Q: What are the target and the starting minibinder, and how do they sit together?

Target, the Fe-S cluster assembly iron-binding protein IscA from Beutenbergiaceae: MLTLTENAQTAVNEIAASADLPQGGGLRIAPSASQPGGLDLGLAPEPVPGDQVIETGAVPVFVEPQASEALDALTLDTAPAQPGQPGPAFQLTPQAATA

Starting binder: SNFYGGFRLEPSLEAIEVIANFFKRALRKGDEGKIRISKIILLSFEPGPYKISKKDYKKLVRLIRKVAKTETEKSLDKLIKFIKKLLAQ

The predicted pose of the binder on its target:
């Protein structure tokens, strides 16, 4: 299952609060609609049927079913700010090994 | 309601290895859905603030594109080997 770092949970919560999402809303990970290749994290008022629902804090994260297994070994983290691209950025990193 | 927004998700160098291994497993099983999503994730690579050269970045992109085009374990093995080399620096 995809996990979130504490920093990512904080960022997700702040984004959801700023957007005034309805109860049951969250952020959704899905293939990008706006650029070829990649995943986006976007606002969603509810999960899509079949989404994986990740309850890691006050705001759920939804994962499109096509992507959910690919993300099982990964963690959502915040990313360093990029020059010329202000605002929150996210990255996928490996989960810690349990061995 | 019209909730719009997007924050780009990009794999780290370390995550590329994880996804490449997932892709290899999908190839072995012939799982076309997992093959498709693995290509989508790899093609989104952007090497953020990594401490790698422009030359290494261009090679990484070429290797990713080779994987996407050929969909072979051989191309994935070359990508994984290069990632391990980058991470060892």
């Amino acid at each position: 299952m995809l996990t979130l770092t504490e920093n990512a949970q904080t960022a997700v919560n702040e984004i959801a609060a700023s957007a005034d999402l309805p109860q049951g809303g969250g952020l959704r990970i899905a293939p990008s609609a706006s650029q070829p290749g990649g995943l986006d994290l976007g606002l969603a008022p509810e999960p899509v049927p079949g989404d994986q629902v990740i309850e890691t804090g006050a705001v759920p994260v939804f994962v499109e079913p096509q992507a959910s297994e690919a993300l099982d070994a990964l963690t959502l983290d915040t990313a360093p700010a990029q020059p010329g691209q202000p605002g929150p950025a996210f990255q996928l990193t490996p989960q810690a090994a349990t061995a | 309601s019209n909730f719009y927004g997007g924050f780009r998700l990009e794999p780290s160098l370390e995550a590329i290895e994880v996804i490449a291994n997932f892709f290899k497993r999908a190839l072995r099983k012939g799982d076309e859905g997992k093959i498709r999503i693995s290509k989508i994730i790899l093609l989104s690579f952007e090497p953020g603030p990594y401490k790698i050269s422009k030359k290494d970045y261009k090679k990484l992109v070429r290797l990713i594109r080779k994987v996407a085009k050929t969909e072979t374990e051989k191309s994935l093995d070359k990508l994984i080997k290069f990632i391990k080399k980058l991470l060892a620096q």

A: All structures and binding effects here come from computation, not measurement. Binder residues 7 to 12 run along the target, with backbone hydrogen bonds to its L39, L41 and L92. The binder's first helix lies against target A70, L74 and P94, and its second against target G37 to L39, Q66 and E69.

Q: The first trial makes the binder replacements Y4F and P11M. Loop residue Y4 grazes target L43, and strand residue P11 grazes target L92. Does the pair improve complementarity?

A: Yes, predicted binding improves, and this becomes the running best. F4 settles against target L43 and hydrogen-bonds to its backbone, M11 rests on target L92, and binder F7 gains contacts. Both new side chains plausibly suit these leucines, though neither is tested alone.

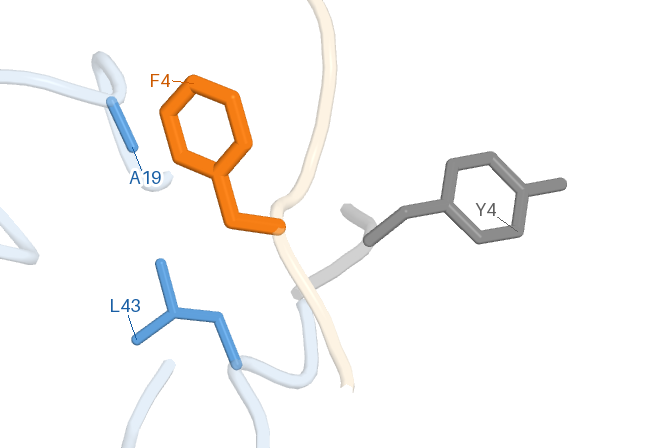
Y4F near target A19 and L43, with the old side chain gray, the new one orange and target residues blue. Dashes in these pictures mark polar contacts in a single prediction; the description keeps to bonds found in a majority of the models.

Q: Binder M11 meets target L92. In the first helix, V18 meets target L74, and F22 target E69 and A70, while K78 has no steady partner. Would M11R, V18E, F22Y and K78E be worth keeping?

A: No, modelled binding declines sharply. The side chains keep the same partners, but R11 and E18 bring charges against leucines, which may be costly.

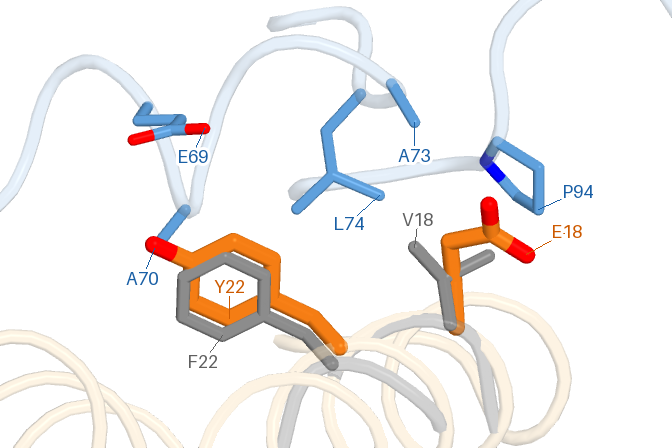
V18E and F22Y near target E69, A70, A73, L74 and P94.

Q: Binder L9 reaches from the strand to target L39, L41 and F90 to L92, and I41 in the second helix touches target L39. Is binding better or worse with L9A and I41V?

A: Worse, the prediction says. A9 retains only target L41 and F90, and V41 shifts to target L71. The smaller side chains probably underfill this hydrophobic patch.

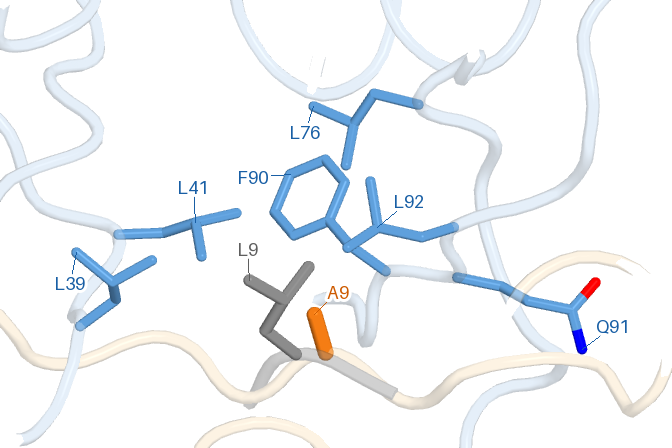
L9A among target L39, L41, L76, F90, Q91 and L92.

Q: What happens with L9I and I19L? Binder L9 sits in that same patch, and I19 in the first helix meets target A70 and L74.

A: Predicted binding gets much weaker. I9 loses target F90 and Q91, while L19 loses target L74 and only brushes A70. Size is unchanged, so side-chain branching seems to matter at one or both sites.

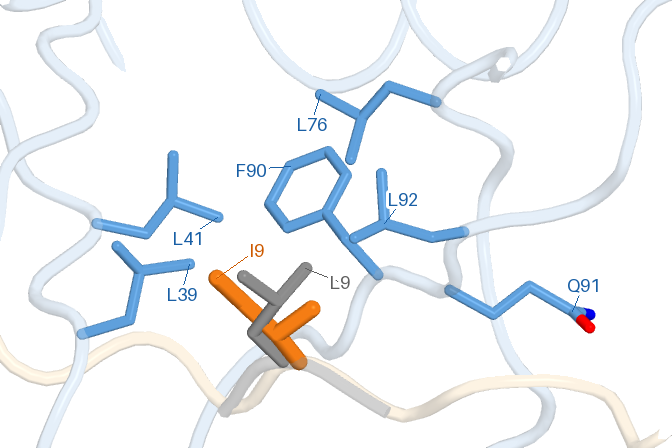
L9I among target L39, L41, L76, F90, Q91 and L92.

Q: Binder R8, on the strand, hydrogen-bonds to target P80, Q85 and F90, and S12 to target L92. F22 covers target E69 and A70, and S44 in the second helix bonds to the backbone of target G37 and L39. Do R8Y, S12V, F22N and S44A enhance binding?

A: No, they greatly reduce it in the model. Y8 loses the bonds to target P80 and Q85, and A44 the bond to target L39. V12 adds contact with target T93, and N22 bonds to target A70 and D72, apparently too little to compensate.

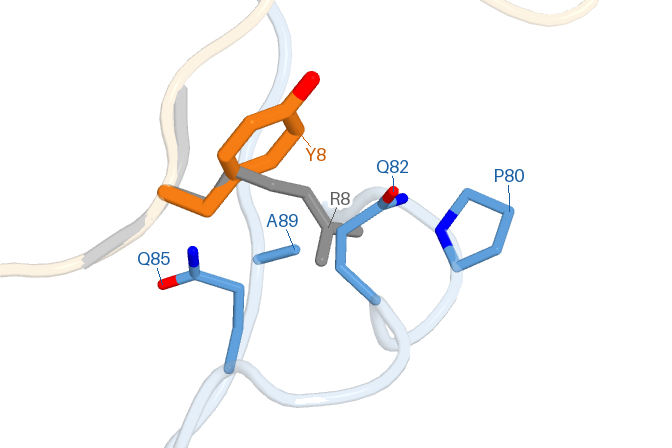
R8Y near target P80, Q82, Q85 and A89.

Q: Binder E10 pairs with the backbone of target F90 and L92 and touches Q91, while I40 lies over target G37 and G38. With R8 and S44 bonded as before, do R8M, E10D, I40Y and S44L improve the fit?

A: No, predicted binding worsens greatly, and the binder cannot be placed reliably. Lost hydrogen bonds or extra bulk over the target's glycines could be responsible, but there are no contacts to check.

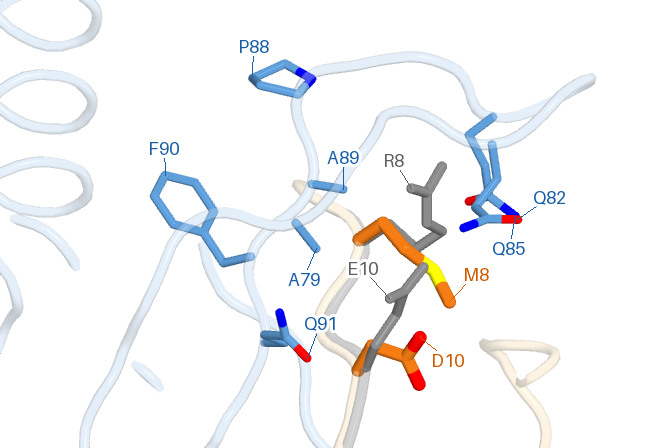
R8M and E10D near target A79, Q82, Q85 and P88 to Q91.

Q: Would F4N, E10L, P49D and Y50K be worth adopting? Binder F4 holds target L43, E10 lies along target F90 to L92, and of the loop residues P49 and Y50, only Y50 skims target Q82.

A: Not especially; computed binding barely changes, and the running best stays. N4 and K50 lack steady partners, D49 grazes target Q91, and L10 keeps the backbone bonds. The contact at binder position 4 may be dispensable, unless another replacement offsets its loss.

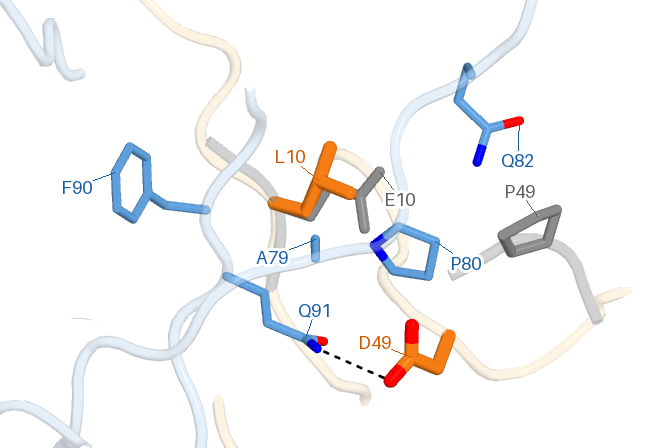
E10L and P49D near target A79, P80, Q82, F90 and Q91.

Q: Binder G5 lightly touches target L41 and G42, and the binder's own L43 lightly touches target G37. With G5A and L43Q, is the hold on the target stronger or weaker?

A: Most likely neither, as modelled, so they are not kept. A5 gains a backbone bond to target L43 and Q43 still brushes target G37, while binder S44 loses its bond there. Gains and losses may cancel.

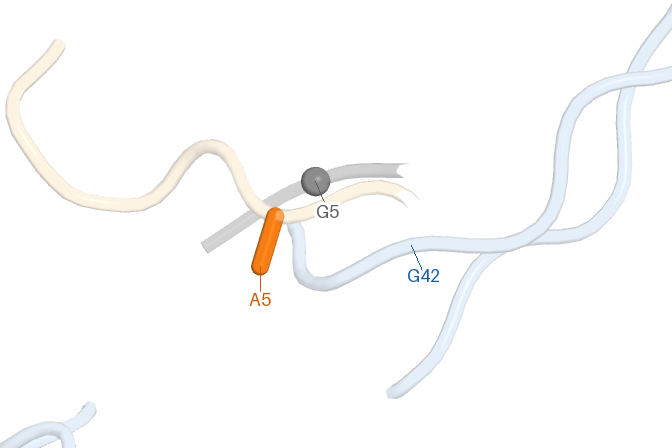
G5A beside target G42.

Q: Binder K34, in the second helix, forms a salt bridge with target E69. E10 lies along target F90 to L92, and P49 and K78 have no steady partners. What happens with E10L, K34Y, P49S and K78E?

A: Predicted binding improves, and all four join the running best. Y34 trades the salt bridge for contact with target Q66 and E69, and L10 keeps the strand pairing. S49 skims target P80 and Q82, while E78 stays clear. The tyrosine's broad face is a plausible contributor, but nothing isolates it.

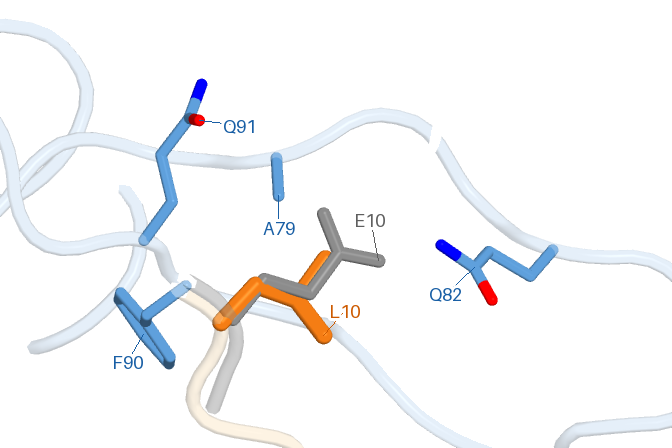
E10L near target A79, Q82, F90 and Q91.

Q: Binder R8 bonds to target Q85, L10 touches target Q91, G33 grazes target Q66, and S44 bonds to target G37 and L39. Do R8P, L10E, G33D and S44A enhance binding?

A: No, the prediction is far poorer. P8 and A44 lose those hydrogen bonds, D33 finds no partner, and binder Y34 leaves target Q66. These losses seem to outweigh a new bond from E10 to target Q82.

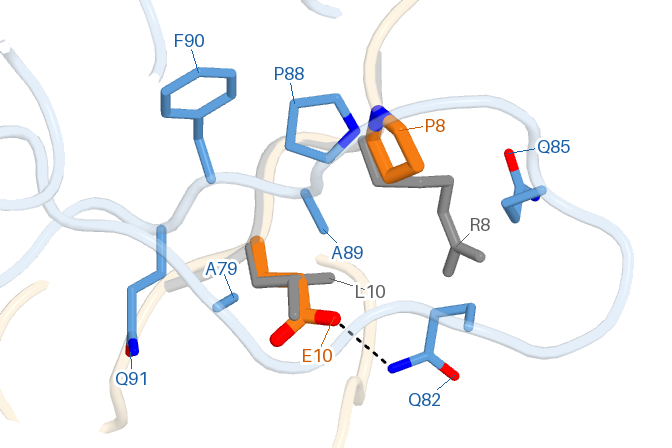
L10E and R8P near target A79, Q82, Q85 and P88 to Q91.

Q: In the binder's first helix, I16 has no steady partner and F22 covers target E69 and A70. Do I16L and F22K improve complementarity?

A: No, modelled binding worsens. L16 stays clear of the target, and K22 gives up the ring's contacts for a salt bridge with target D72. An exposed charge pair is probably a poor exchange for that coverage.

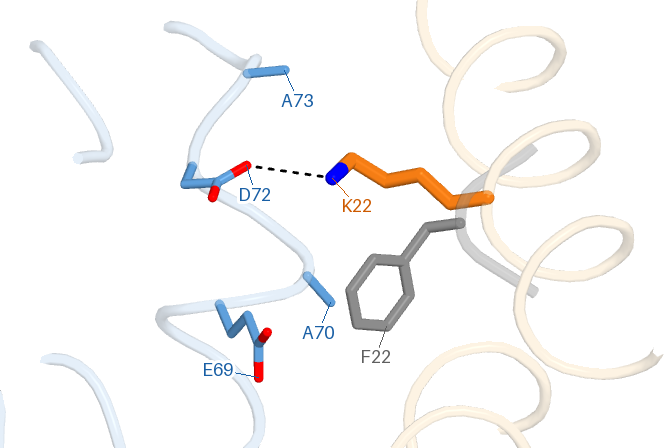
F22K near target E69, A70, D72 and A73.

Q: Binder R8 lies against target Q85 and A89, and A15 in the first helix against target L92 and T93. Would R8Q and A15L be worth keeping?

A: No, predicted binding declines steeply, with no dependable placement of the binder. Glutamine may fall short of arginine's reach, or leucine may crowd a space that fits alanine.

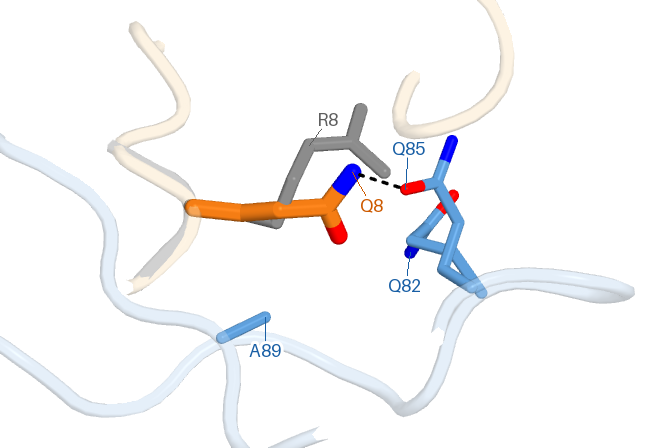
R8Q near target Q82, Q85 and A89.

Q: Binder S1 has no steady contact, and Y34 lies against target Q66 and E69. Is binding better or worse with S1V and Y34K?

A: Much worse, by the prediction. K34 regains its salt bridge with target E69 but loses Q66, and V1 remains free. That suggests the ring is useful, although S1V could share the cost.

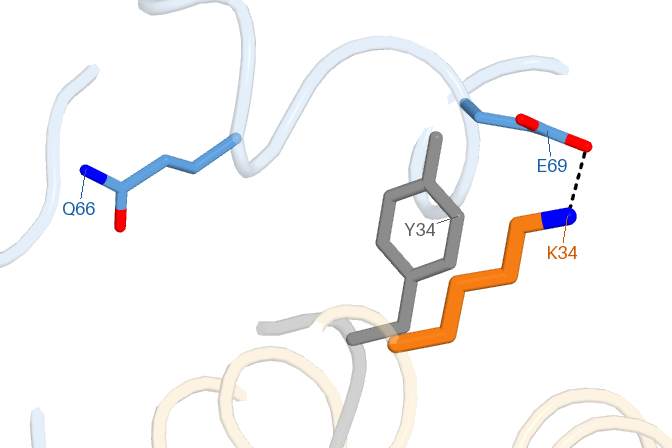
Y34K near target Q66 and E69.

Q: What happens if S1V, at that free end, comes with I41M? Binder I41 touches target L39.

A: Computed binding gets far weaker. M41 keeps target L39 and adds A70 and L71, while V1 again has no partner, so the contacts don't explain the drop. Since S1V appears in both this trial and the previous one, it cannot be assumed harmless.

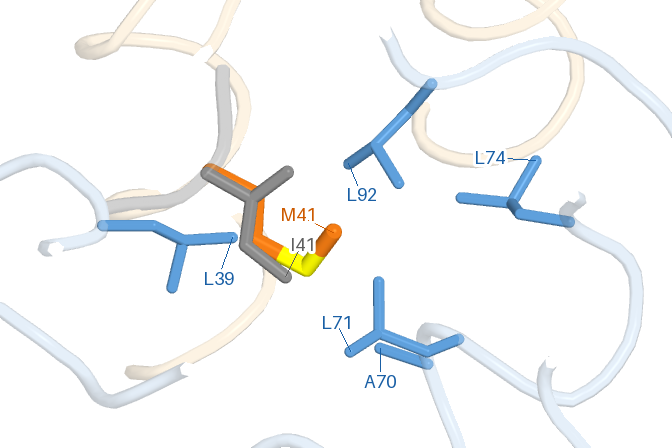
I41M among target L39, A70, L71, L74 and L92.

Q: Binder E14, in the first helix, touches target P94, and binder L43 touches target G37. Do E14Y and L43H enhance binding?

A: No, they reduce predicted binding. Y14 still meets target P94, H43 only skims target G37, and binder A15 loses target T93. Other contacts appear, so the cause is unclear.

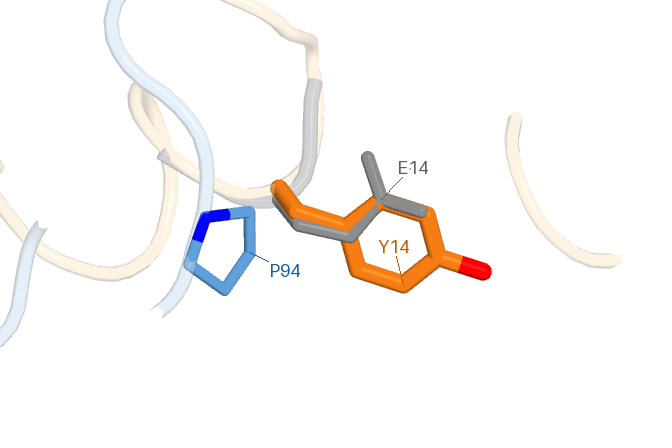
E14Y beside target P94.

Q: Do R8V and F22I improve the interface? Binder R8 bonds to target Q85, and F22 rests against target E69 and A70.

A: No, modelled binding is far worse, and the binder's position becomes uncertain. Valine has no side-chain hydrogen-bond donor and isoleucine lacks a flat ring, so either could contribute.

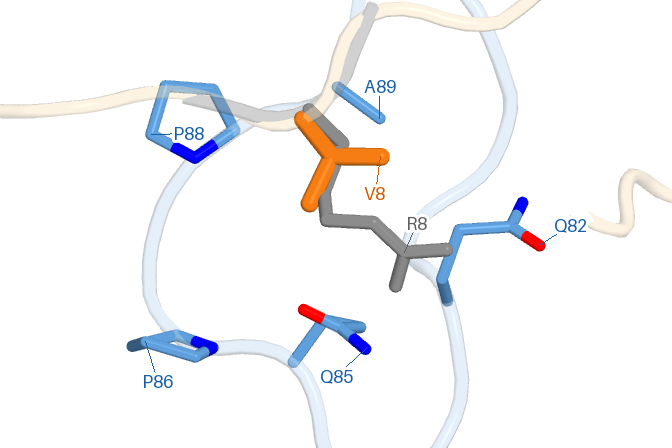
R8V near target Q82, Q85, P86, P88 and A89.

Q: Binder F3 meets target L43 and A44, I19 target L74, I41 target L39, and binder L43 target G37. Would F3S, I19Y, I41V and L43V be worth adopting?

A: No, predicted binding falls sharply, and no trustworthy arrangement emerges. Shrinking three hydrophobic side chains while enlarging another may spoil the fit.

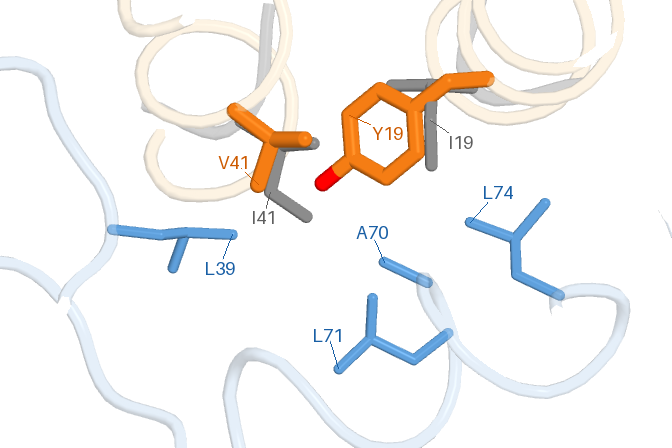
I19Y and I41V near target L39, A70, L71 and L74.

Q: Binder R8 bonds to target Q85, V18 touches target L74, F22 covers target E69 and A70, and S44 bonds to target G37 and L39. Are R8K, V18L, F22V and S44N better or worse for binding?

A: Far worse, in the model. L18 adds target A73 and P94, but K8 loses the Q85 bond, V22 hardly reaches target A70, and N44 loses the G37 bond. Positive charge alone may not suffice at binder position 8.

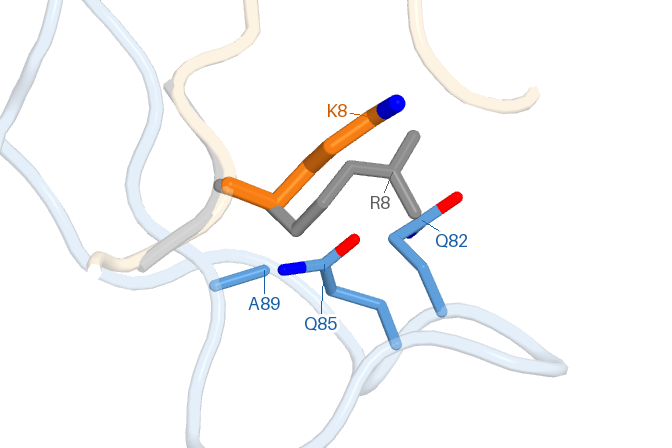
R8K near target Q82, Q85 and A89.

Q: What happens with R8K, L10D, Y34K and S44A? The old binder residues meet, in order, target Q85, Q91, Q66 and E69, and G37 and L39.

A: Predicted binding gets much weaker. D10 preserves the strand pairing and K34 bridges to target E69, but K8 loses target Q85, K34 loses target Q66, and A44 loses its hydrogen bonds. The losses probably add up.

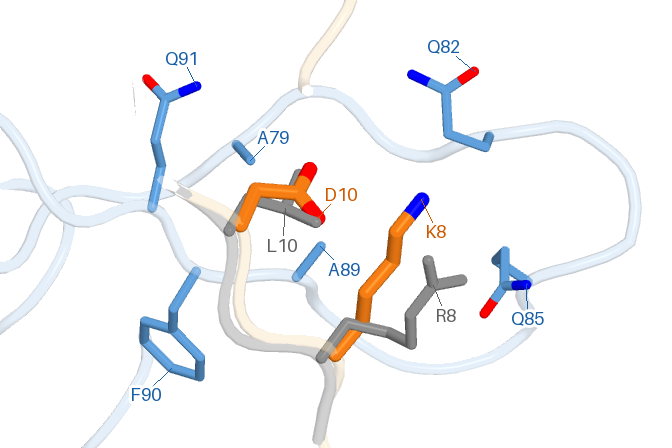
R8K and L10D near target A79, Q82, Q85 and A89 to Q91.

Q: Which design is best overall?

A: The one from the ninth trial, carrying Y4F, E10L, P11M, K34Y, P49S and K78E. Its predicted binding is far better than the start's, and its interface is confidently modelled.

Final binder: SNFFGGFRLLMSLEAIEVIANFFKRALRKGDEGYIRISKIILLSFEPGSYKISKKDYKKLVRLIRKVAKTETEKSLDELIKFIKKLLAQ

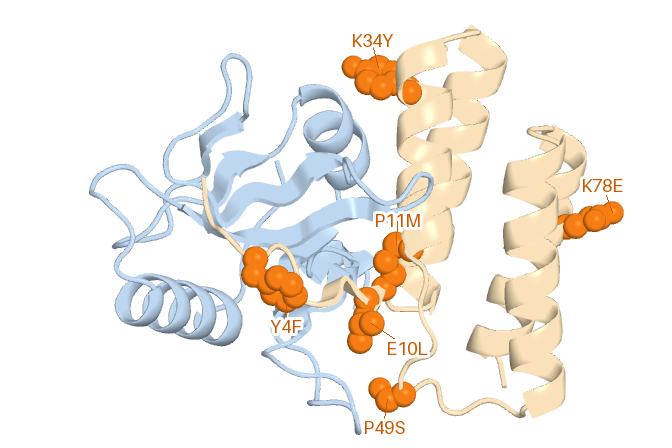
The whole final complex, with the target pale blue, the binder pale orange and side chains that differ from the start as orange spheres.

Q: What does this target want from a binder?

A: The predictions favor a strand paired with the backbone of target F90 and L92, with binder F7, L9 and M11 covering the hydrophobic surface around target L39, L41, F90 and L92. They favor arginine at binder position 8, reaching target Q85, and serine at 44, bonding to the backbone of target G37 and L39.

In the binder's helices, they favor a small A15, branched hydrophobic V18 and I19 against target L74, I37, I40 and I41 around target P31 and L39, and aromatic F22 and Y34 over target Q66, E69 and A70.

They disfavor shrinking or reshaping binder L9, replacing R8 or S44, placing charges against the target's leucines, and trading those rings for salt bridges. Every trial combines replacements, so each single-position preference remains an inference.